# Antibody Fv designs against a cupin domain

Target, a cupin domain-containing protein from Solirubrobacterales: MTGFSTVNLLEIEDSTGDRAPGMEARFGRKHLNSRDLGVSLFRYAPNLRSPMAHSHREQEEAYVVVAGSGRVLLDDQVQDLHQWDVVRVAPEIVRAFEAGPNGLDIIAIGGPKPPEGDGVPGTAAWPDAQ

Starting Fv: VH: QVQLQQSGAELMKPGASVKISCKATGYDFEESYVAWVKQRPGHGLEWIGEIASSYGSTNYNEKFKGKATFTADTSSNTAYMQLSSLTSEDSAVYYCARWDFLFYDFDYWGQGTTLTVSS VL: DIQMTQTTSSLSASLGDRVTISCRASQDIGKYRNWYQQKPDGTVKLLIYYEDKLYSGVPSRFSGSGSGTDYSLTISNLEQEDIATYFCQQGSLRPYTFGGGTKLEIK

Co-folded model of the target and the binder:
């Protein structure tokens, strides 16, 4: 076994199944056999506001916009997202995403995952109705 | 097709230990959490705790610390709960269920295992 | 711990009726409030998650709603197969907790 590995994120199973129409979540950590890095693909159909929000116990995350545009909610603040924007989010900040008219594709990058799990459910505080 | 198959009913004496199994099929067991739930007549449903199948890390309801011990075997896709120092208050139906970490719910349940503890 | 209270422990209704089962959380849990059906044979299935989202394969006569710490499950056009006990549950904070259940019987 070498010190490197390769996976195509689009070949990873979509973990949302049929429970989140218009959204995909493809988690690369296991498929890369990665000790210290999470690399995942999230895709949002045009105009979709994700119904779920979350924070983390320990992982700092960064999100790279690789296609489309949208907005991110960070606690109670909203920021516009454009292709190649990178957003760094401290663990405790609740985050949620909304796709623009052409959809939104994000690469999420996370640090080492704690043994007891890391995601924490949060409540999205969008200032406007969808 | 997701399925959680539990081991059969148990009749035990006070002071003994019992191990209940929960075999998963139809999904990626290593990417999941298995939770355990107790149901006694008149007490509703109580979450005992959970185990992360691939990491083996656990979260226990404080009420069940020292009573329940969870393990998981990824080679057989089976989670286990051991209950120790059994008393009549441990008589119940025990369920395993898959915790969905994206949606924060229990989306598939085992059929239940009845434990009877009598002297 | 967050208490989930279902004050109605049993309920009788006729086929075709609309029934509503209520649940109250002891504190704000956002929308991480779910409903489960337990059939008389012990089989448990998820019905509603995230307050009002219908789980895959659940008939559309089931719906969830809520306001503040109060929320409810509504079954429209009651059918024989809906004989079951219904539990609310919160997924917001460990330990995850369930309501005491509401047993539904057909007259």
């Amino acid at each position: 076994m070498t010190g490197f590995s390769t996976v195509n994120l689009l070949e990873i199973e979509d973990s949302t199944g049929d429970r989140a129409p218009g959204m995909e979540a493809r988690f690369g950590r296991k498929h890369l056999n990665s000790r210290d890095l999470g690399v995942s693909l999230f895709r949002y159909a045009p105009n979709l506001r994700s119904p779920m929000a979350h924070s983390h116990r320990e992982q700092e995350e960064a999100y790279v916009v690789v296609a489309g545009s949208g907005r991110v909610l960070l606690d109670d603040q909203v920021q516009d997202l454009h292709q190649w924007d990178v957003v760094r989010v401290a663990p405790e900040i609740v985050r949620a995403f909304e796709a623009g008219p052409n959809g939104l594709d994000i690469i999420a990058i996370g640090g080492p995952k704690p043994p007891e799990g890391d995601g924490v459910p949060g409540t999205a505080a969008w200032p406007d109705a969808q | 097709q997701v399925q959680l198959q539990q081991s059969g009913a148990e009749l035990m004496k006070p002071g003994a230990s019992v191990k209940i199994s929960c075999k998963a099929t139809g999904y990626d067991f290593e990417e999941s959490y298995v939770a355990w739930v107790k149901q006694r007549p008149g007490h509703g449903l109580e979450w005992i705790g959970e185990i992360a199948s691939s990491y083996g890390s656990t979260n226990y309801n404080e009420k069940f610390k020292g009573k329940a011990t969870f393990t998981a075997d990824t080679s057989s896709n089976t989670a286990y709960m051991q209950l120790s120092s059994l008393t009549s208050e441990d008589s119940a139906v025990y369920y395993c269920a898959r915790w969905d970490f994206l949606f924060y719910d229990f989306d598939y349940w085992g059929q239940g295992t009845t434990l009877t503890v009598s002297s | 711990d967050i208490q989930m209270t279902q004050t109605t422990s049993s309920l009788s209704a006729s086929l075709g009726d609309r029934v509503t089962i209520s649940c109250r959380a002891s504190q704000d849990i956002g929308k991480y409030r779910n409903w489960y059906q337990q059939k008389p044979d012990g089989t448990v299935k998820l019905l509603i998650y995230y307050e009002d989202k219908l789980y895959s394969g659940v008939p559309s006569r089931f719906s969830g709603s809520g306001s503040g710490t109060d929320y409810s499950l509504t079954i429209s056009n009651l059918e024989q197969e809906d004989i079951a006990t219904y539990f609310c549950q919160q997924g917001s904070l460990r330990p995850y907790t369930f309501g005491g259940g509401t047993k539904l019987e057909i007259k």

The site was mostly loops, including S15–A20, P51–A53 and K113–T123, with R29 and K30 in a helix and F27 and G119–P121 in strands. The starting heavy chain brought acidic residues to R19 and K30, and light-chain tyrosines lay around R19, M52 and P121.

Heavy and light residues carry H: and L:, and target residues have no prefix. Numbering is sequential along each chain. All structures and outcomes are predictions, untested by experiment. Each design was compared with the parent sequence, the best up to that point.

## H:E31V, L:Y32F and L:Y50E

With these changes, predicted binding weakened. H:E31 had rested against K30, L:Y32 had hydrogen-bonded to the A53 and G122 backbone, and L:Y50 to that of P51. The variant could not be placed reliably, so the loss of either tyrosine was only a possible cause.

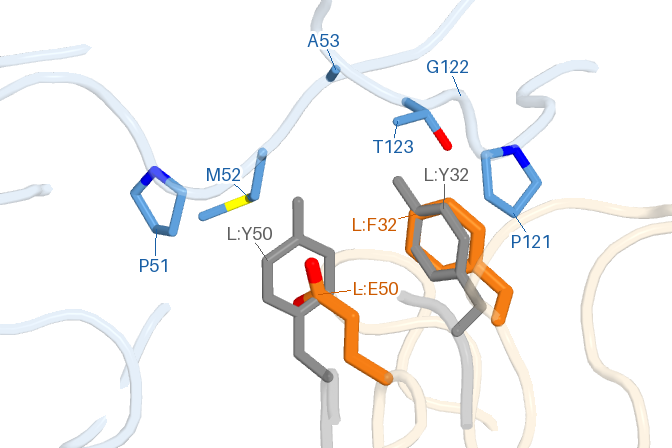
L:Y32F and L:Y50E near P51–A53 and P121–T123, with old side chains gray, new ones orange and target residues blue. Only one of the repeated predictions is pictured each time, with dashes for its possible hydrogen bonds; the text follows the consensus of the predictions, so the two can differ.

## H:D105A and L:L93S

When these were introduced, the predicted verdict was severe impairment. H:D105 had formed a salt bridge with R19, which alanine cannot do, while L:L93 had no consistent contact. The lost charge was the likelier cause, although the new binding mode was uncertain.

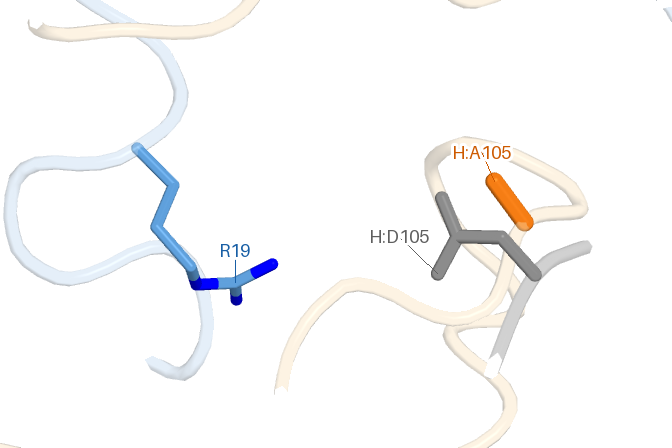
H:D105A beside R19.

## H:Y104W, L:G30I and L:S92N

This design was a predicted improvement and became the parent sequence. H:Y104 had lain against P121, and the larger tryptophan covered G119 and V120 too. L:I30 met G122, L:N92 still only grazed P121, and L:R94 gained a hydrogen bond to the E116 backbone. Broader nonpolar coverage of this strand plausibly helped.

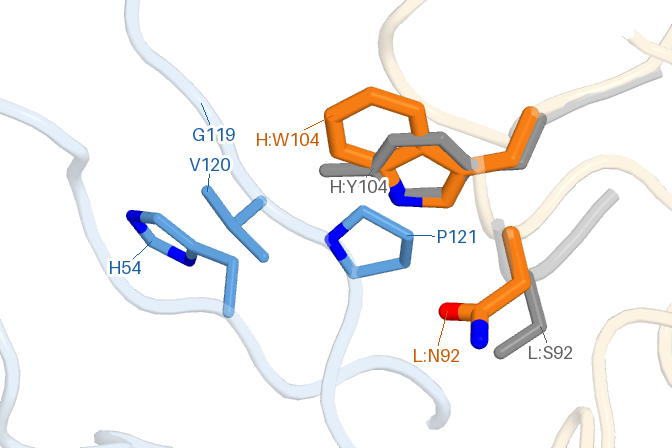
H:Y104W and L:S92N near H54 and G119–P121 of the target.

## H:S54Y and H:F101E

Predicted engagement of the target intensified, and both changes were carried forward. H:Y54 reached K30, where serine had made no lasting contact. H:E101 gave up phenylalanine's contact with F27 and sat at the fringe of K113, a potentially favorable charge. H:W104 also reached M52. Neither change could be credited alone.

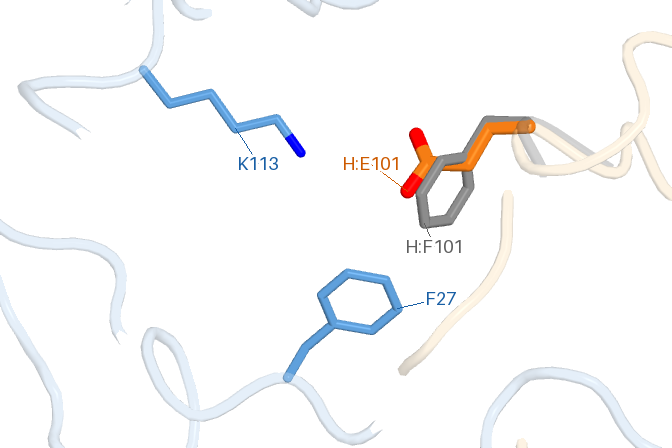
H:F101E with F27 and K113.

## H:Y54Q, H:Y55E and H:L102I

With these changes, predicted binding held steady, and the parent sequence stayed. H:Q54 still lay against K30, and H:I102 kept S15 while exchanging T16 for F27. H:E55 replaced a hydrogen bond to the K30 backbone with a salt bridge, but H:E30 and H:E31 lost theirs to that lysine, perhaps cancelling any gain.

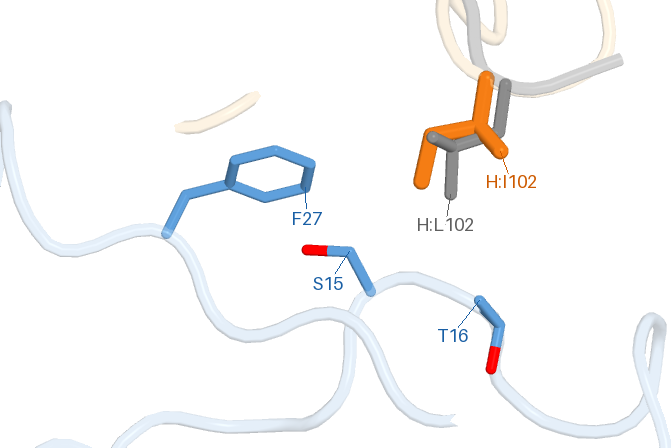
H:L102I with S15, T16 and F27.

## H:Y54Q, H:D100E and L:Y49T

Here the predicted verdict was no change, and nothing was kept. H:Q54 left K30, and the longer H:E100 lost aspartate's salt bridge with R19. L:T49, in the framework, hydrogen-bonded to R19, which tyrosine had only brushed in the parent sequence. That bond may have compensated.

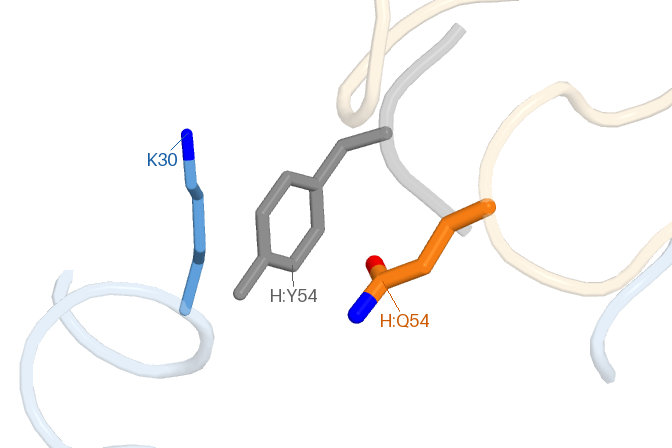
H:Y54Q beside K30.

## L:Y32R and L:N92G

This design was a large predicted regression. L:Y32 had fitted against M52, P121 and G122 while bonding to the A53 and G122 backbone, whereas L:N92 had been marginal. No dependable placement emerged, but a flexible, charged arginine seemed a poor substitute for that ring.

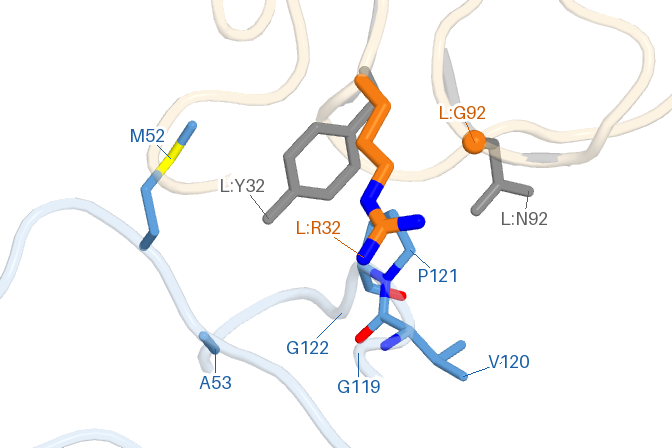
L:Y32R and L:N92G overlaid on the parent's pose, with M52, A53 and G119–G122.

## H:D100W and L:R94N

Predicted engagement persisted unchanged, so the parent sequence stood. H:W100 traded the R19 salt bridge for contact with S15, T16 and R19, while H:L102 lost S15 and T16. L:N94 shed both an unfavorable approach to R57 and a hydrogen bond to the E116 backbone. Gains and losses apparently balanced.

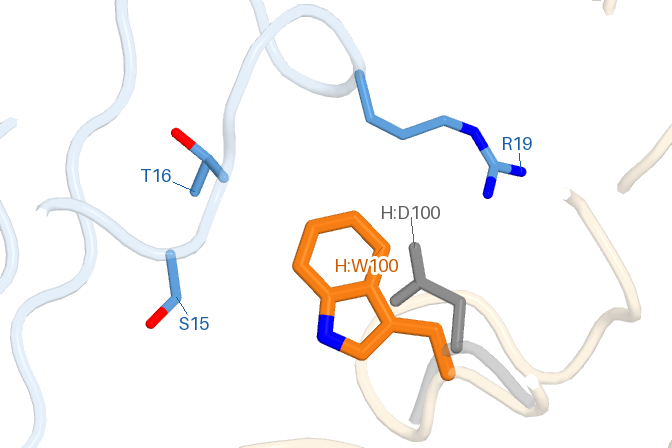
H:D100W with S15, T16 and R19.

## H:D100L, H:D105S and L:Y49L

With these changes, predicted binding weakened sharply. H:L100 still touched R19, but both aspartates' salt bridges were gone, and H:S105 and L:L49 made no stable contact. Since H:D100 had been replaceable in other designs, suspicion fell on H:D105 or on removing both charges together.

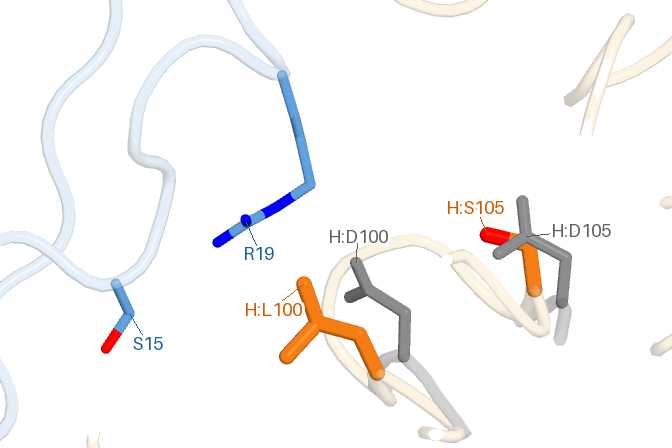
H:D100L and H:D105S with S15 and R19.

## L:Y32R, L:Y55Q and L:N92Y

The predicted verdict on these was severe impairment. L:R32 kept the A53 backbone bond and P121 contact but lost M52 and G122. L:Q55 hydrogen-bonded to R19 instead of lying against it, and L:Y92 met P121. The new contacts evidently did not make up for the losses, again implicating L:Y32.

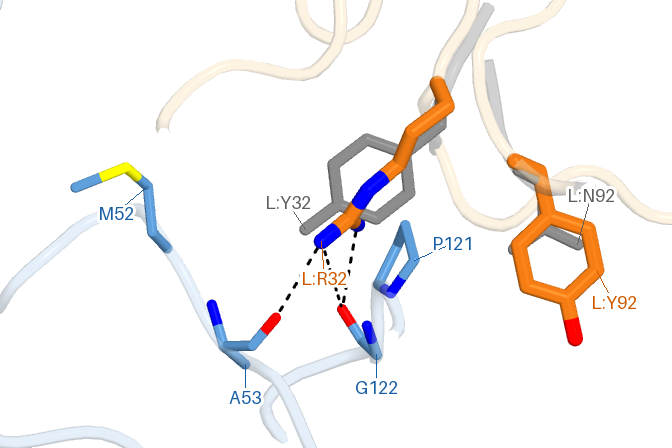
L:Y32R and L:N92Y with M52, A53, P121 and G122.

## H:Y33R, H:F103E and L:Y55L

This design fell far below the parent sequence in predicted binding. H:R33 bonded to the E116 backbone, where tyrosine had only skimmed K113 and G117. H:E103 still touched R19 and M52, and L:L55 still touched R19. The contacts explained little, though placing a carboxylate against methionine may have been costly.

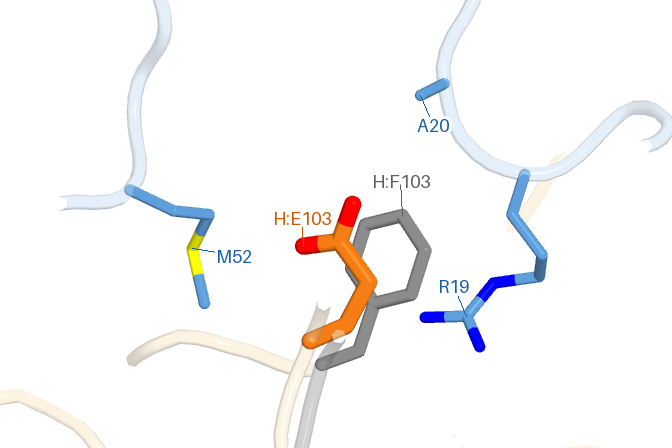
H:F103E with R19, A20 and M52.

## L:G91M and L:R94V

Predicted engagement by this variant waned. L:M91, like glycine, hardly reached P121. L:V94 lost the E116 backbone bond and the approach to R57, while H:N59 left E116 and H:D100 lost its R19 salt bridge. Asparagine had been tolerated at L:94, so the added bulk at L:91 or valine itself may have shifted the loops.

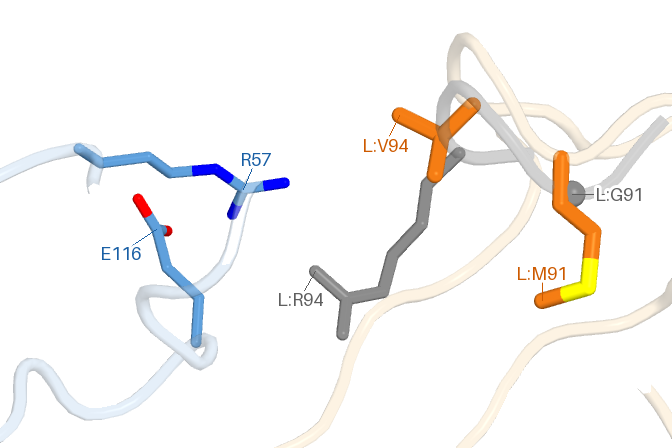
L:R94V and L:G91M with R57 and E116.

## H:Y55L and H:D107R

With these changes, predicted binding held steady, and neither was kept. H:L55 exchanged the K30 backbone bond for contact with K113. H:R107 lost aspartate's salt bridge and brought a like charge near R19, but paired with neighboring D18, which probably offset the charge reversal.

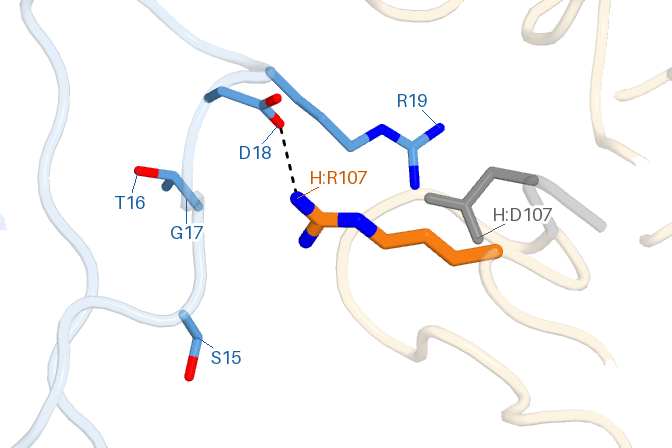
H:D107R beside S15–R19.

## H:Y33F, H:A52N and H:S57G

The predicted verdict was improvement, and this became the parent sequence. H:F33 settled against E116 and G117, closer than tyrosine had come. H:N52 just reached P115, and H:G57 gave up serine's bond to its backbone. Elsewhere H:F29 met S15, and H:E30 traded its K30 salt bridge for a backbone bond. A closer overall fit may have outweighed the lost polar contacts.

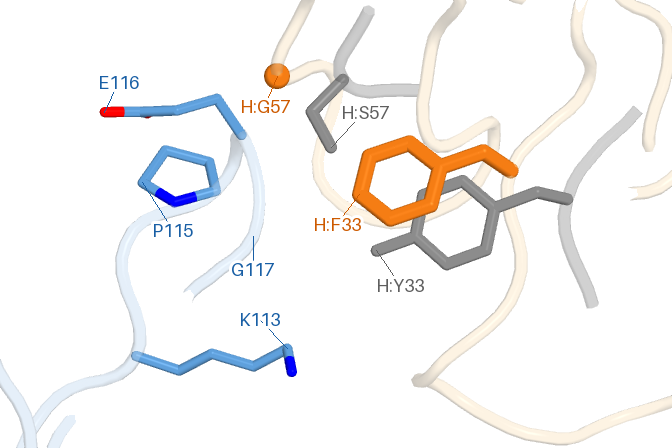
H:Y33F and H:S57G with K113 and P115–G117.

## H:F33L, H:N59R and H:F103Y

This design was a steep predicted regression. H:L33 lost E116 and G117. H:R59 kept the E116 backbone bond but put positive charge near R57. H:Y103 bonded to the A20 backbone and met M52 but left T16, and H:E101 lost its hold on G119. Any of the changes could have been responsible.

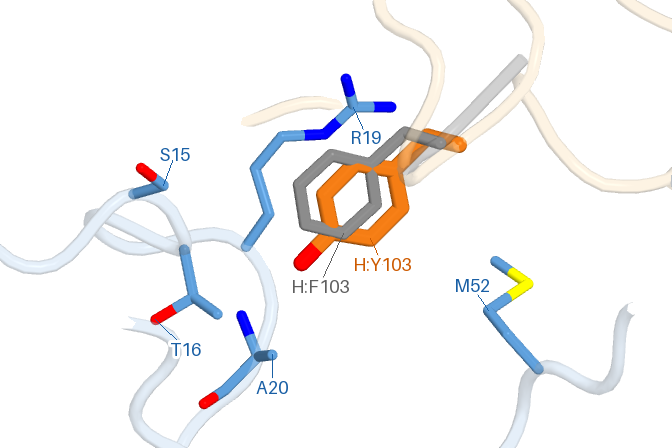
H:F103Y with S15, T16, R19, A20 and M52.

## H:Y54Q, L:S56H and L:N92F

Predicted engagement stayed level, and the parent sequence was retained. H:Q54 still met K30, L:H56 lay against D18 in place of serine's hydrogen bond, and L:F92 made fuller contact with P121. These positions appeared permissive.

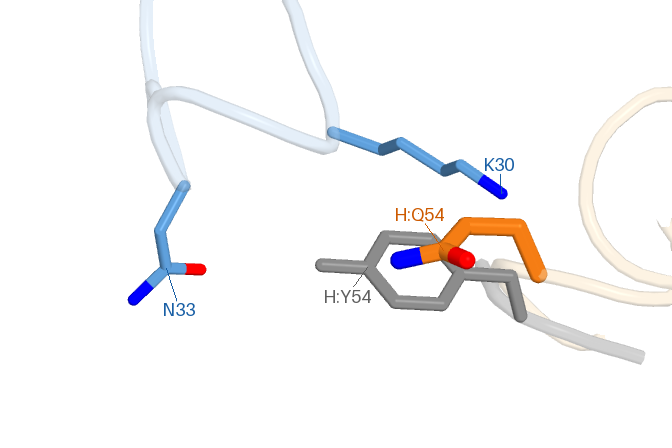
H:Y54Q with K30 and N33.

## The resulting design

The best design carried H:Y33F, H:A52N, H:S54Y, H:S57G, H:F101E, H:Y104W, L:G30I and L:S92N. Its predicted binding was far better than that of the start, and its interface was modelled with confidence.

Final Fv: VH: QVQLQQSGAELMKPGASVKISCKATGYDFEESFVAWVKQRPGHGLEWIGEINSYYGGTNYNEKFKGKATFTADTSSNTAYMQLSSLTSEDSAVYYCARWDELFWDFDYWGQGTTLTVSS VL: DIQMTQTTSSLSASLGDRVTISCRASQDIIKYRNWYQQKPDGTVKLLIYYEDKLYSGVPSRFSGSGSGTDYSLTISNLEQEDIATYFCQQGNLRPYTFGGGTKLEIK

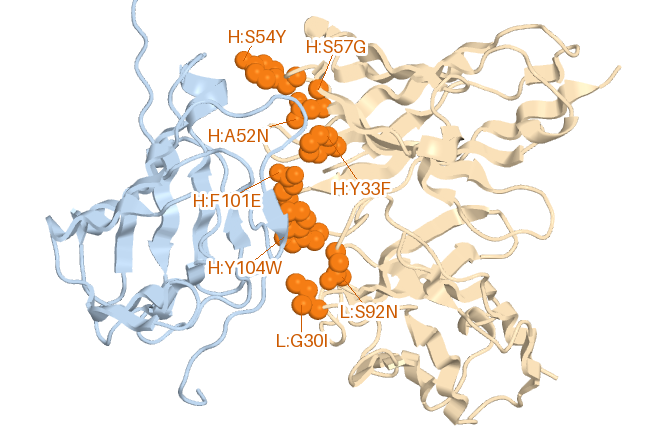
The final complex, with the target pale blue, the binder pale orange and changed side chains as orange spheres.

## What the predictions favored

Changes always came in groups, so preferences at single positions were inferred. The predictions favored large nonpolar side chains over G119–G122, supplied by H:W104 and L:I30, and a tyrosine at L:32, whose ring and hydroxyl suited M52, P121 and the nearby backbone. They also favored phenylalanine at H:33 against E116 and G117, and at H:103 against T16, R19 and A20.

R19 appeared to need an acid at H:105, with L:Y55 alongside, while the acids at H:100 and H:107 were individually replaceable. The side around K30 and K113 accommodated acidic residues, including H:D28, H:E30, H:E31 and H:E101, and allowed variety at H:54 and H:55.

The changes to avoid were those replacing L:Y32, L:Y55, H:D105 or H:F103, or removing the ring at H:33, since every such design lost predicted binding. Bulk at L:91 and added positive charge near R57 were also suspect, on thinner evidence.